Student: The target is a UPF0033 domain-containing protein from unclassified Candidatus Bathyarchaeota: MGDTQSKENVLDVRGTICPYPQLKTKVVLDKLGPGENLKILLDDRESANNIRIVIDQLGDTILETTDEDEEITMLIQKSKRDFKSSLKMKLSE

The starting design is a 65-residue minibinder: PSADELEDMLLFAKLVLRENIRQRKRSESRREIYRWVRTFRRTWIEVMGSDGPDEVMREADRLIN

Co-folded model of the target and the binder:
């Protein structure tokens, strides 16, 4: 079954270790337009938590997280706003 | 990638380094943290398709020391 979106973007980073999930997520999100969704497939809670921190810093939105015995999915929506200046400020403080 | 995209990715890399090194300093030795930093550099090359700039590695050294 598909989502309510017209296209589902899926990034599968299961079987990888930190920091590959975070870096890959950023690269893929940068290719998406505002309001587009990304579903991330993960296999551990540490990676999911690290990605959550990253998404919060970027200002994008986590629409849903599922966790069935560490078979984890995160559904992310790309923000319509650019948060580069917020990121620069956080790094300076 | 364009110059703007590379700069954005460098800022993001510093964020990831900052958060991970901060967390790891709570429970890991400097040797273990440097091992992770080497993995970070290797992963950067794989994801970006080129070497990361020395600025990223200098930031890691500052955060560890």
């Amino acid at each position: 079954m598909g989502d309510t979106q017209s296209k589902e973007n899926v990034l599968d980073v299961r079987g990888t270790i930190c920091p590959y999930p975070q870096l890959k997520t950023k690269v893929v999100l940068d290719k998406l337009g505002p309001g587009e969704n990304l579903k991330i497939l993960l296999d551990d809670r540490e990676s999911a938590n690290n990605i959550r921190i990253v998404i919060d810093q970027l200002g994008d939105t986590i629409l849903e997280t599922t966790d069935e015995d560490e078979e984890i999915t995160m559904l992310i929506q790309k923000s319509k706003r650019d948060f580069k200046s917020s990121l620069k400020m956080k790094l300076s403080e | 990638p364009s110059a703007d995209e590379l700069e954005d990715m460098l800022l993001f890399a510093k964020l990831v380094l900052r958060e991970n090194i901060r967390q790891r300093k709570r429970s890991e030795s400097r040797r273990e943290i440097y091992r992770w930093v080497r993995t970070f550099r290797r992963t950067w090359i794989e994801v970006m398709g080129s070497d990361g700039p020395d600025e990223v590695m200098r930031e890691a050294d500052r955060l560890i020391n």

How does it sit?

Tutor: Every structure here is modelled, so every binding effect is a prediction, not a measurement. On the binder's first helix, Phe12 nestles among target Gln22, Leu23, Lys26, Val54 and Leu58. Binder Leu15 meets target Gln57 and Leu87, and binder Asp8 forms a salt bridge with target Lys26. From the second helix, Trp36, Phe40, Thr43 and Val47 cover target Cys18, Pro19, Tyr20, Leu23 and Val27.

Student: Is L15F a neutral change as far as binding goes?

Tutor: No, it's predicted to be beneficial, and becomes the current lead. Binder Phe15 keeps target Gln57 and trades Leu87 for Ile53. The broader ring probably covers that target helix better, although some contacts elsewhere disappear.

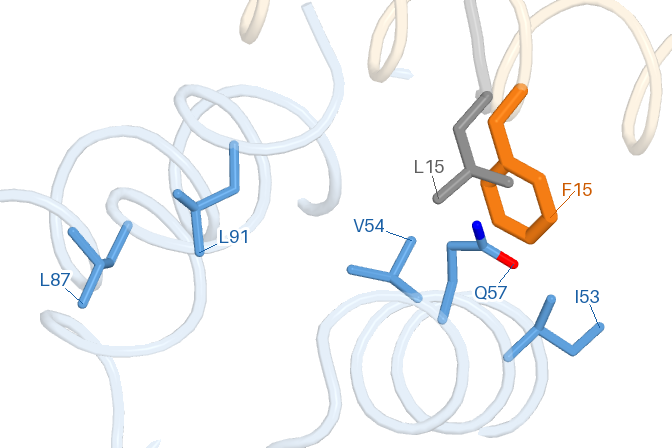
L15F, with the old side chain gray, the new one orange, and target Ile53, Val54 and Gln57 among the blue residues. In every panel, a dashed line is a polar contact in that particular model; a bond that most other predictions lack is treated as absent in the text.

Student: What's the verdict on F15L+K25L+Y34R+D54E?

Tutor: Unfavourable, with weaker predicted binding. Binder Leu15 loses the ring's hold on target Ile53 and Gln57. That is the likeliest cause, since the other positions have no steady target contact before or after.

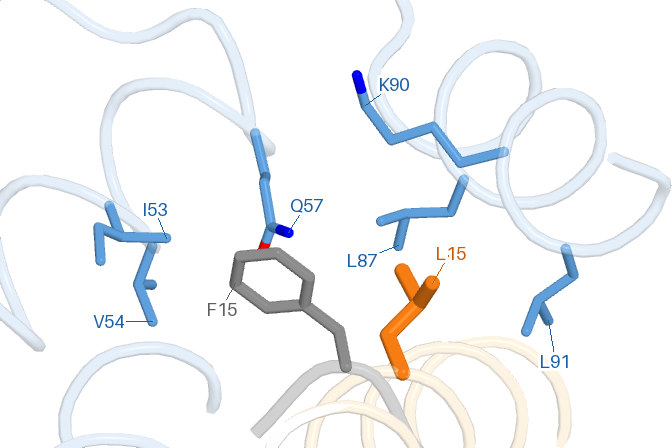
F15L beside target Ile53, Val54 and Gln57.

Student: Is the E5D design predicted to bind more strongly?

Tutor: No, it appears comparable, and isn't kept. Binder Asp5 gains a salt bridge to target Lys84, while binder Trp44 loses target Leu23. Charge pairs often add little where water competes for them.

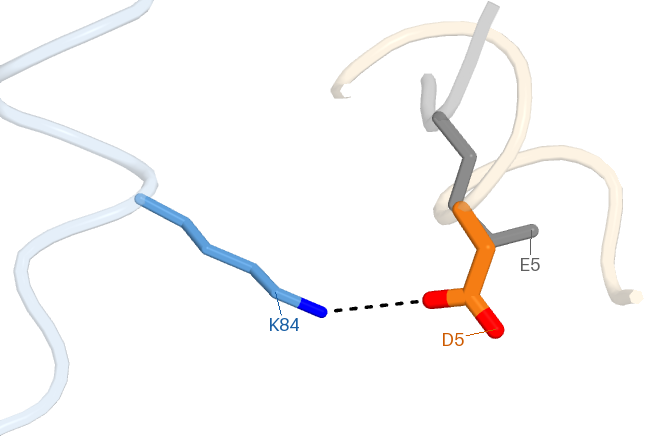
E5D beside target Lys84.

Student: Is F15L+D61E neutral?

Tutor: No, it's predicted to be detrimental. Binder Leu15 retains target Gln57 but misses Ile53, and binder Trp44 and Val47 lose target Leu23. Position 61 makes no lasting contact either way, which again points to the missing ring.

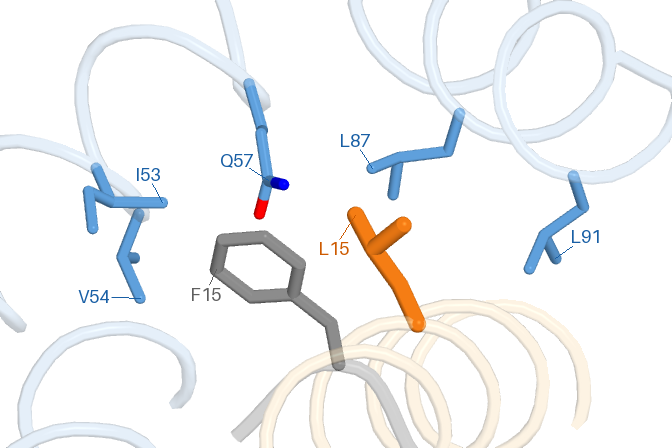
F15L with target Ile53, Gln57 and Leu87.

Student: How does F12K+E19Q+N20V+R24K fare?

Tutor: Very unfavourably: predicted binding is far weaker, and the binder can't be reliably placed. Lysine probably disrupts Phe12's largely greasy site, bringing positive charge near target Lys26, though the other mutations may contribute.

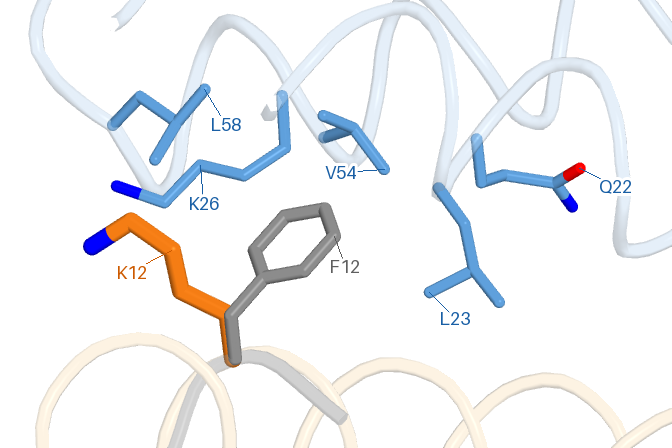
F12K overlaid on the earlier pose, with target Leu23, Lys26 and Val54.

Student: Is F12R+F15P+N20T+V47I expected to bind more strongly?

Tutor: No, it appears to bind far more weakly, with no dependable bound arrangement. Both of the first helix's interface rings go, and proline tends to break helices. Either could explain it.

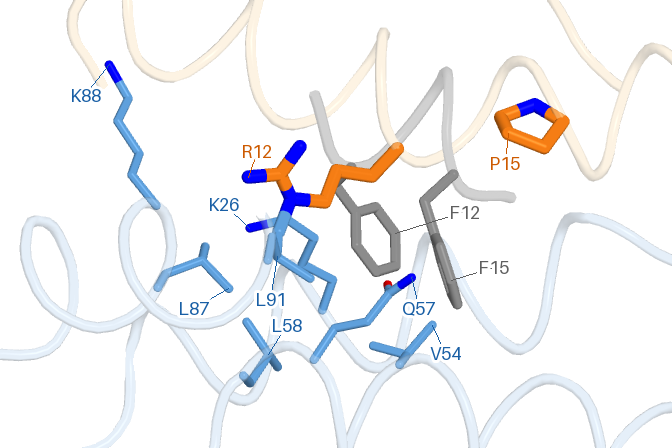
F12R+F15P with target Lys26, Val54, Gln57 and Leu58.

Student: Does F12L+N20G leave binding unchanged?

Tutor: No, it's computed to be detrimental. Binder Leu12 keeps target Lys26 and Val54 but loses Gln22, Leu23 and Leu58, suggesting it underfills the site. Binder Gly20 also gives up faint contacts and may loosen the helix.

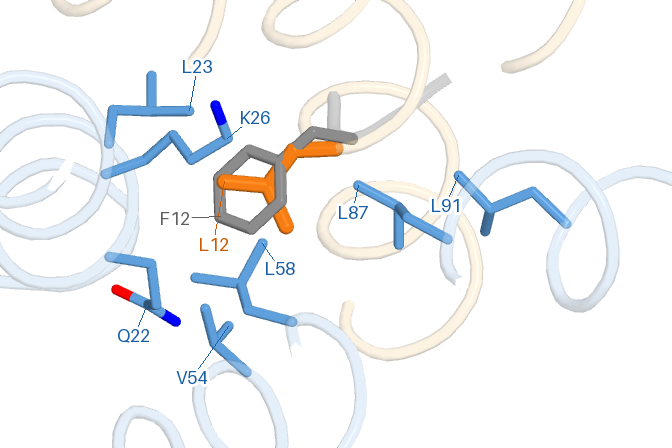
F12L among target Gln22, Leu23, Lys26, Val54 and Leu58.

Student: What's the verdict on F15R?

Tutor: Unfavourable, with weaker modelled binding. Binder Arg15 loses target Ile53 and only grazes Gln57. A flexible, charged chain seems a poor substitute for a flat nonpolar ring here.

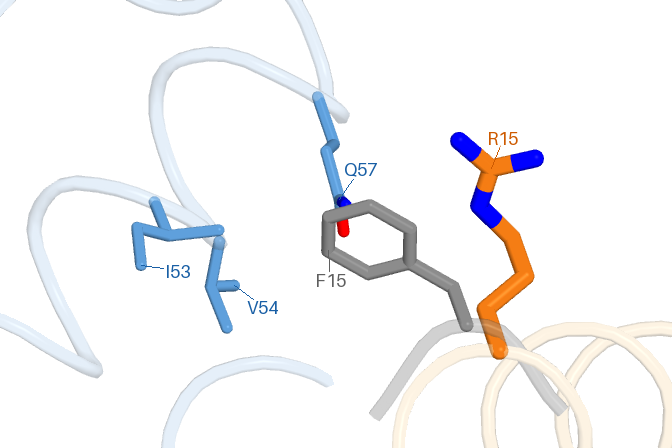
F15R beside target Ile53, Val54 and Gln57.

Student: Is E19F predicted to strengthen binding?

Tutor: No, it appears comparable, so the current lead stays. Glutamate and phenylalanine both rest against target Ile53, and the added ring finds no new partner.

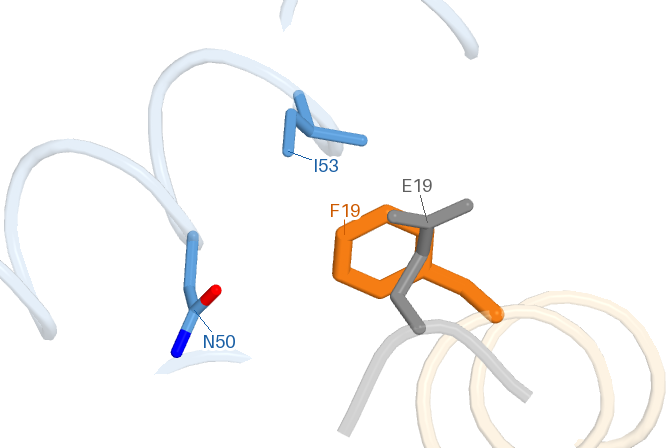
E19F beside target Asn50 and Ile53.

Student: Is F15H a neutral change?

Tutor: No, it's predicted to be highly detrimental. Binder His15 hydrogen-bonds to target Gln57 and reaches Leu91, but loses Ile53. The bond probably can't repay the lost nonpolar packing and the cost of stripping water from a polar ring.

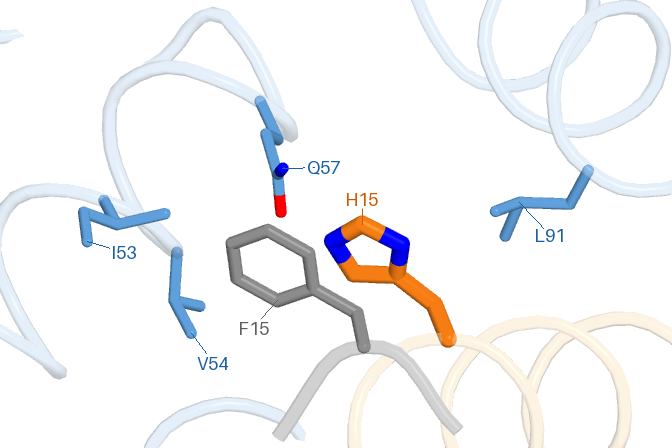
F15H with target Ile53, Gln57 and Leu91.

Student: What's the verdict on E19I+F40V?

Tutor: Favourable: predicted binding improves, and both mutations enter the current lead. The contacts don't explain why. Binder Ile19 only brushes target Ile53, and binder Val40 meets target Pro19 as phenylalanine did. Elsewhere, binder Met9 gains target Val27, while binder Trp44 and Val47 lose target Leu23.

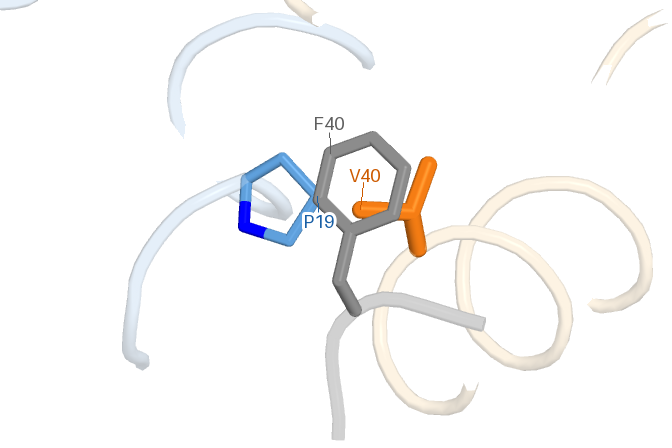
F40V beside target Pro19.

Student: Is L11E+F12D+V40M+T43F predicted to bind more strongly?

Tutor: No, it appears far weaker, with no trustworthy placement. Acids replace binder Leu11, which lay against target Lys88 and Leu91, and the enclosed binder Phe12. Burying charge is probably costly, and a ring at binder position 43 may add crowding.

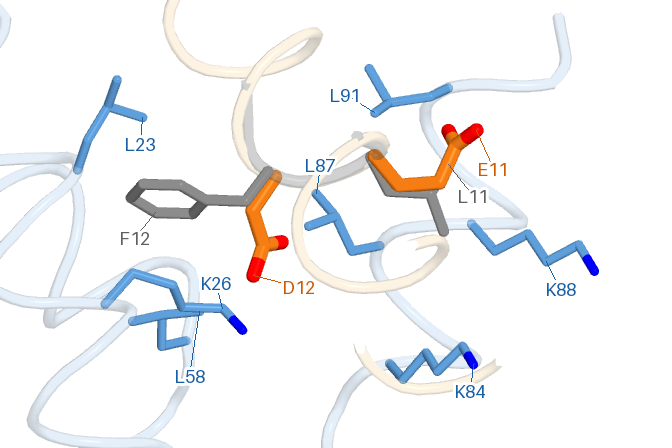
L11E+F12D overlaid on the earlier pose, with target Leu23, Lys26, Lys88 and Leu91.

Student: Is F12N+F15E+V16F+V47F neutral for binding?

Tutor: No, it's predicted to be severely detrimental, leaving the binder's position uncertain. Polar side chains replace both rings around target Val54, and new phenylalanines elsewhere apparently can't compensate.

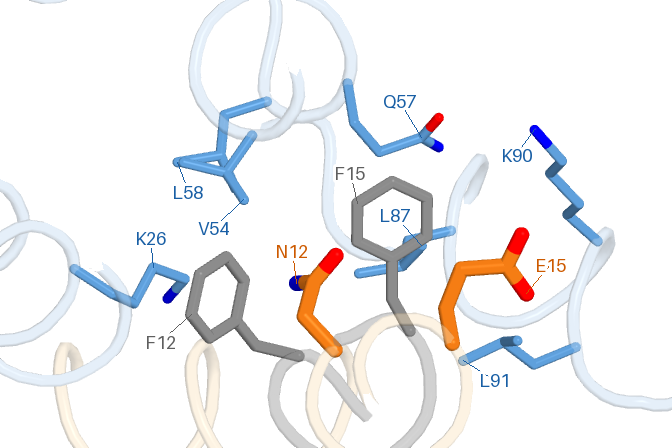
F12N+F15E overlaid on the earlier pose, with target Val54, Gln57 and Leu58.

Student: How does D4T come out?

Tutor: Neutral. Predicted binding is about unchanged, and Asp4 stays. Its backbone hydrogen bond with target Lys84 gives way to a light touch, and binder Glu7 loses its salt bridge to target Lys88, so neither link seems decisive.

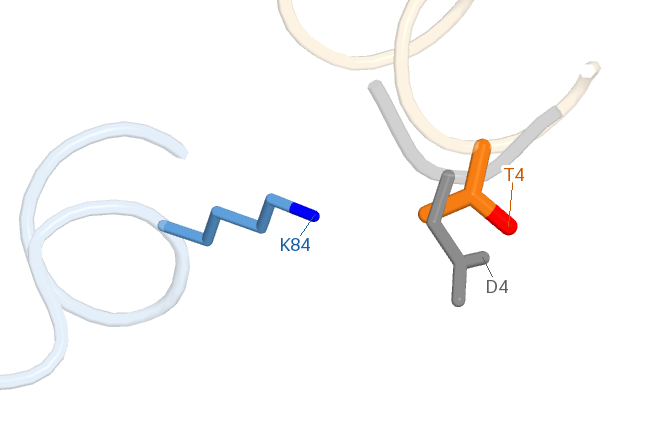
D4T beside target Lys84.

Student: Is F15L+R18Y+I19L+V47A expected to bind more tightly?

Tutor: No, it appears far weaker. Binder Leu15 loses target Ile53 and Val54, which binder Leu19 only skims. Binder Tyr18 lets go of target Leu91, and binder Ala47 falls short of target Tyr20 and Val27. Losses on both helices probably add up.

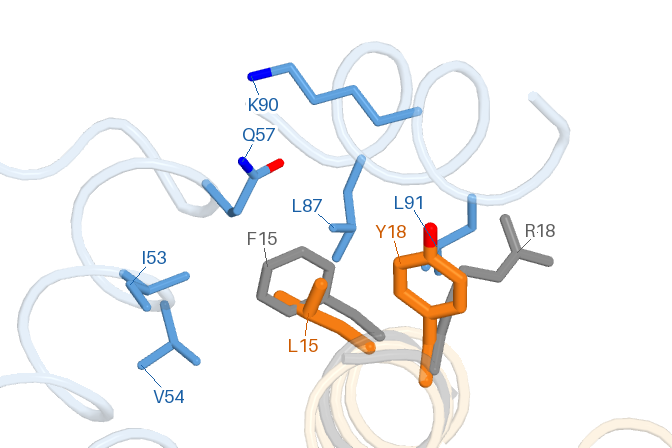
F15L+R18Y with target Ile53, Val54, Gln57 and Leu91.

Student: Is L11Y+K14M+F15L+V47Q neutral?

Tutor: No, it's computed to be very detrimental. The binder shifts, and none of the mutated positions holds a steady target contact. Altering nonpolar Leu11, Phe15 and Val47 together plausibly unseats it.

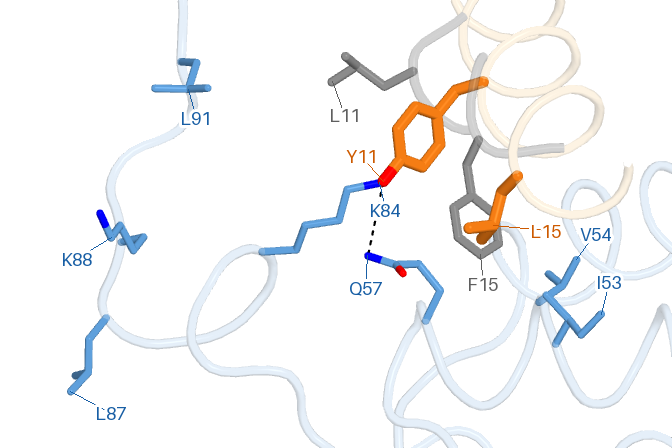
L11Y+F15L with target Ile53, Gln57, Lys88 and Leu91.

Student: What's the verdict on R18K+N20E+E28A+V40F?

Tutor: Favourable: predicted binding improves, making this the current lead. Restored binder Phe40 reaches target Leu23 as well as Pro19, and binder Glu20 settles against target Cys18, which asparagine only grazed. Binder Lys18 swaps target Leu91 for a faint touch on Glu93, while binder position 28 stays out of contact. Fuller coverage of the target's Cys18 and Pro19 loop may help, but no mutation can be credited alone.

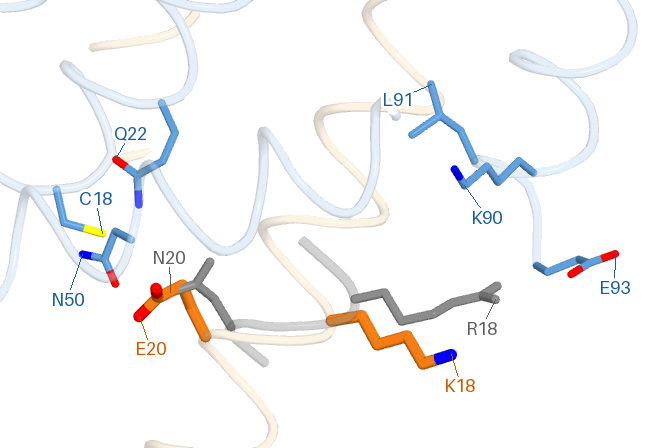
R18K+N20E with target Cys18, Leu91 and Glu93.

Student: Is E7R+F15W+V47L+M48F predicted to bind more strongly?

Tutor: No, it appears to bind more weakly. Binder Trp15 keeps the ring's partners and adds target Leu91, so it may not be the cause. Binder Arg7 loses the salt bridge to target Lys88. Binder Leu47 moves to target Leu23 and Lys24, and binder Phe48 leans on target Val27, perhaps displacing binder Met9, which loses target Leu23 and Val27.

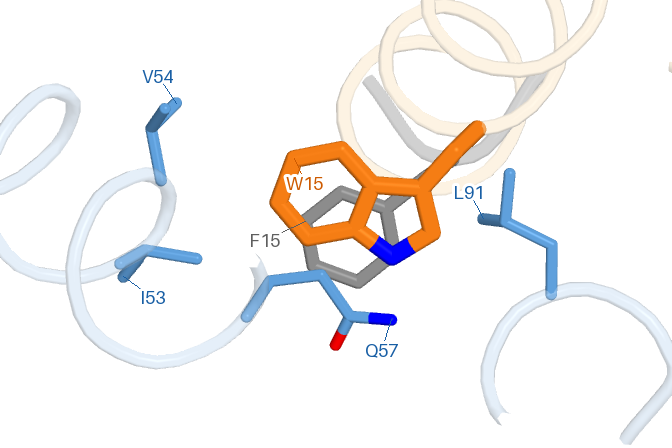
F15W with target Ile53, Val54, Gln57 and Leu91.

Student: Is L11F+F12E a neutral change?

Tutor: No, it's predicted to be strongly detrimental, and no convincing complex emerges. Binder Leu11's contact with target Lys88 may matter, but the likelier problem is a carboxylate facing target Leu23, Val54 and Leu58.

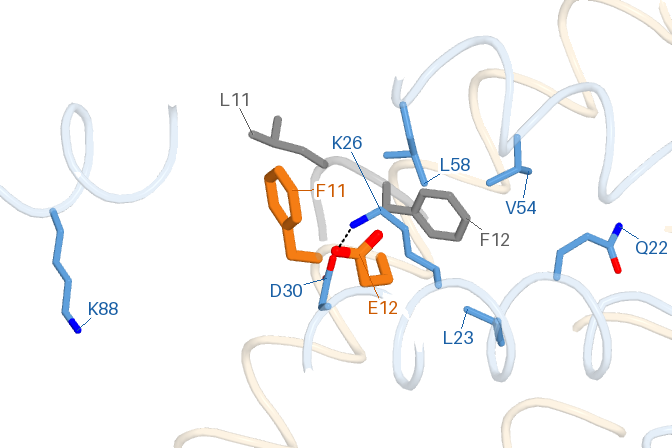
L11F+F12E with target Leu23, Val54, Leu58 and Lys88.

Student: Which design is best overall?

Tutor: The current lead, carrying L15F+R18K+E19I+N20E+E28A. Its interface is confidently modelled, and it's predicted to bind far better than the start: PSADELEDMLLFAKFVLKIEIRQRKRSASRREIYRWVRTFRRTWIEVMGSDGPDEVMREADRLIN

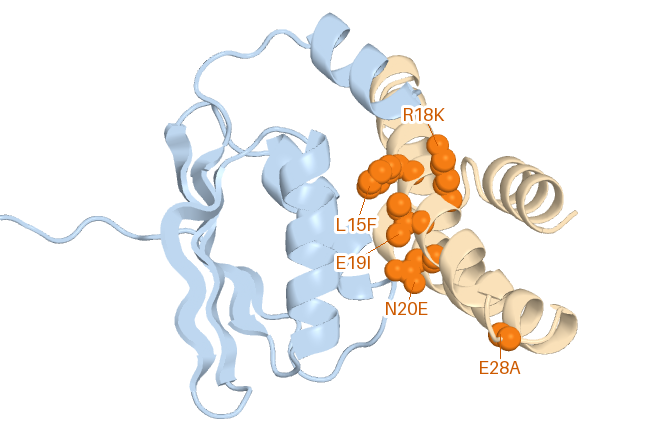
The final complex, with the target pale blue, the binder pale orange and side chains that differ from the start as orange spheres.

Student: What does this target want from a binder?

Tutor: The predictions favour phenylalanines at binder positions 12 and 15, the first among target Leu23, Lys26, Val54 and Leu58, the second across target Ile53, Val54 and Gln57. On the second helix, the favoured design lays Trp36, Phe40, Thr43 and Val47 over the patch around target Pro19, Tyr20 and Leu23, though valine at 40 also appears in an improved design. Binder Glu7 and Asp8 pair with target lysines, but an extra salt bridge brings no clear predicted gain.

Avoid leucine, histidine or arginine at 15, and be wary of charged, polar or smaller residues at 12. Every design replacing binder Phe12 or Val47 is predicted to be weaker, although those mutations always come with others. Above all, the predictions favour keeping the nonpolar surface around target Val54 snugly covered.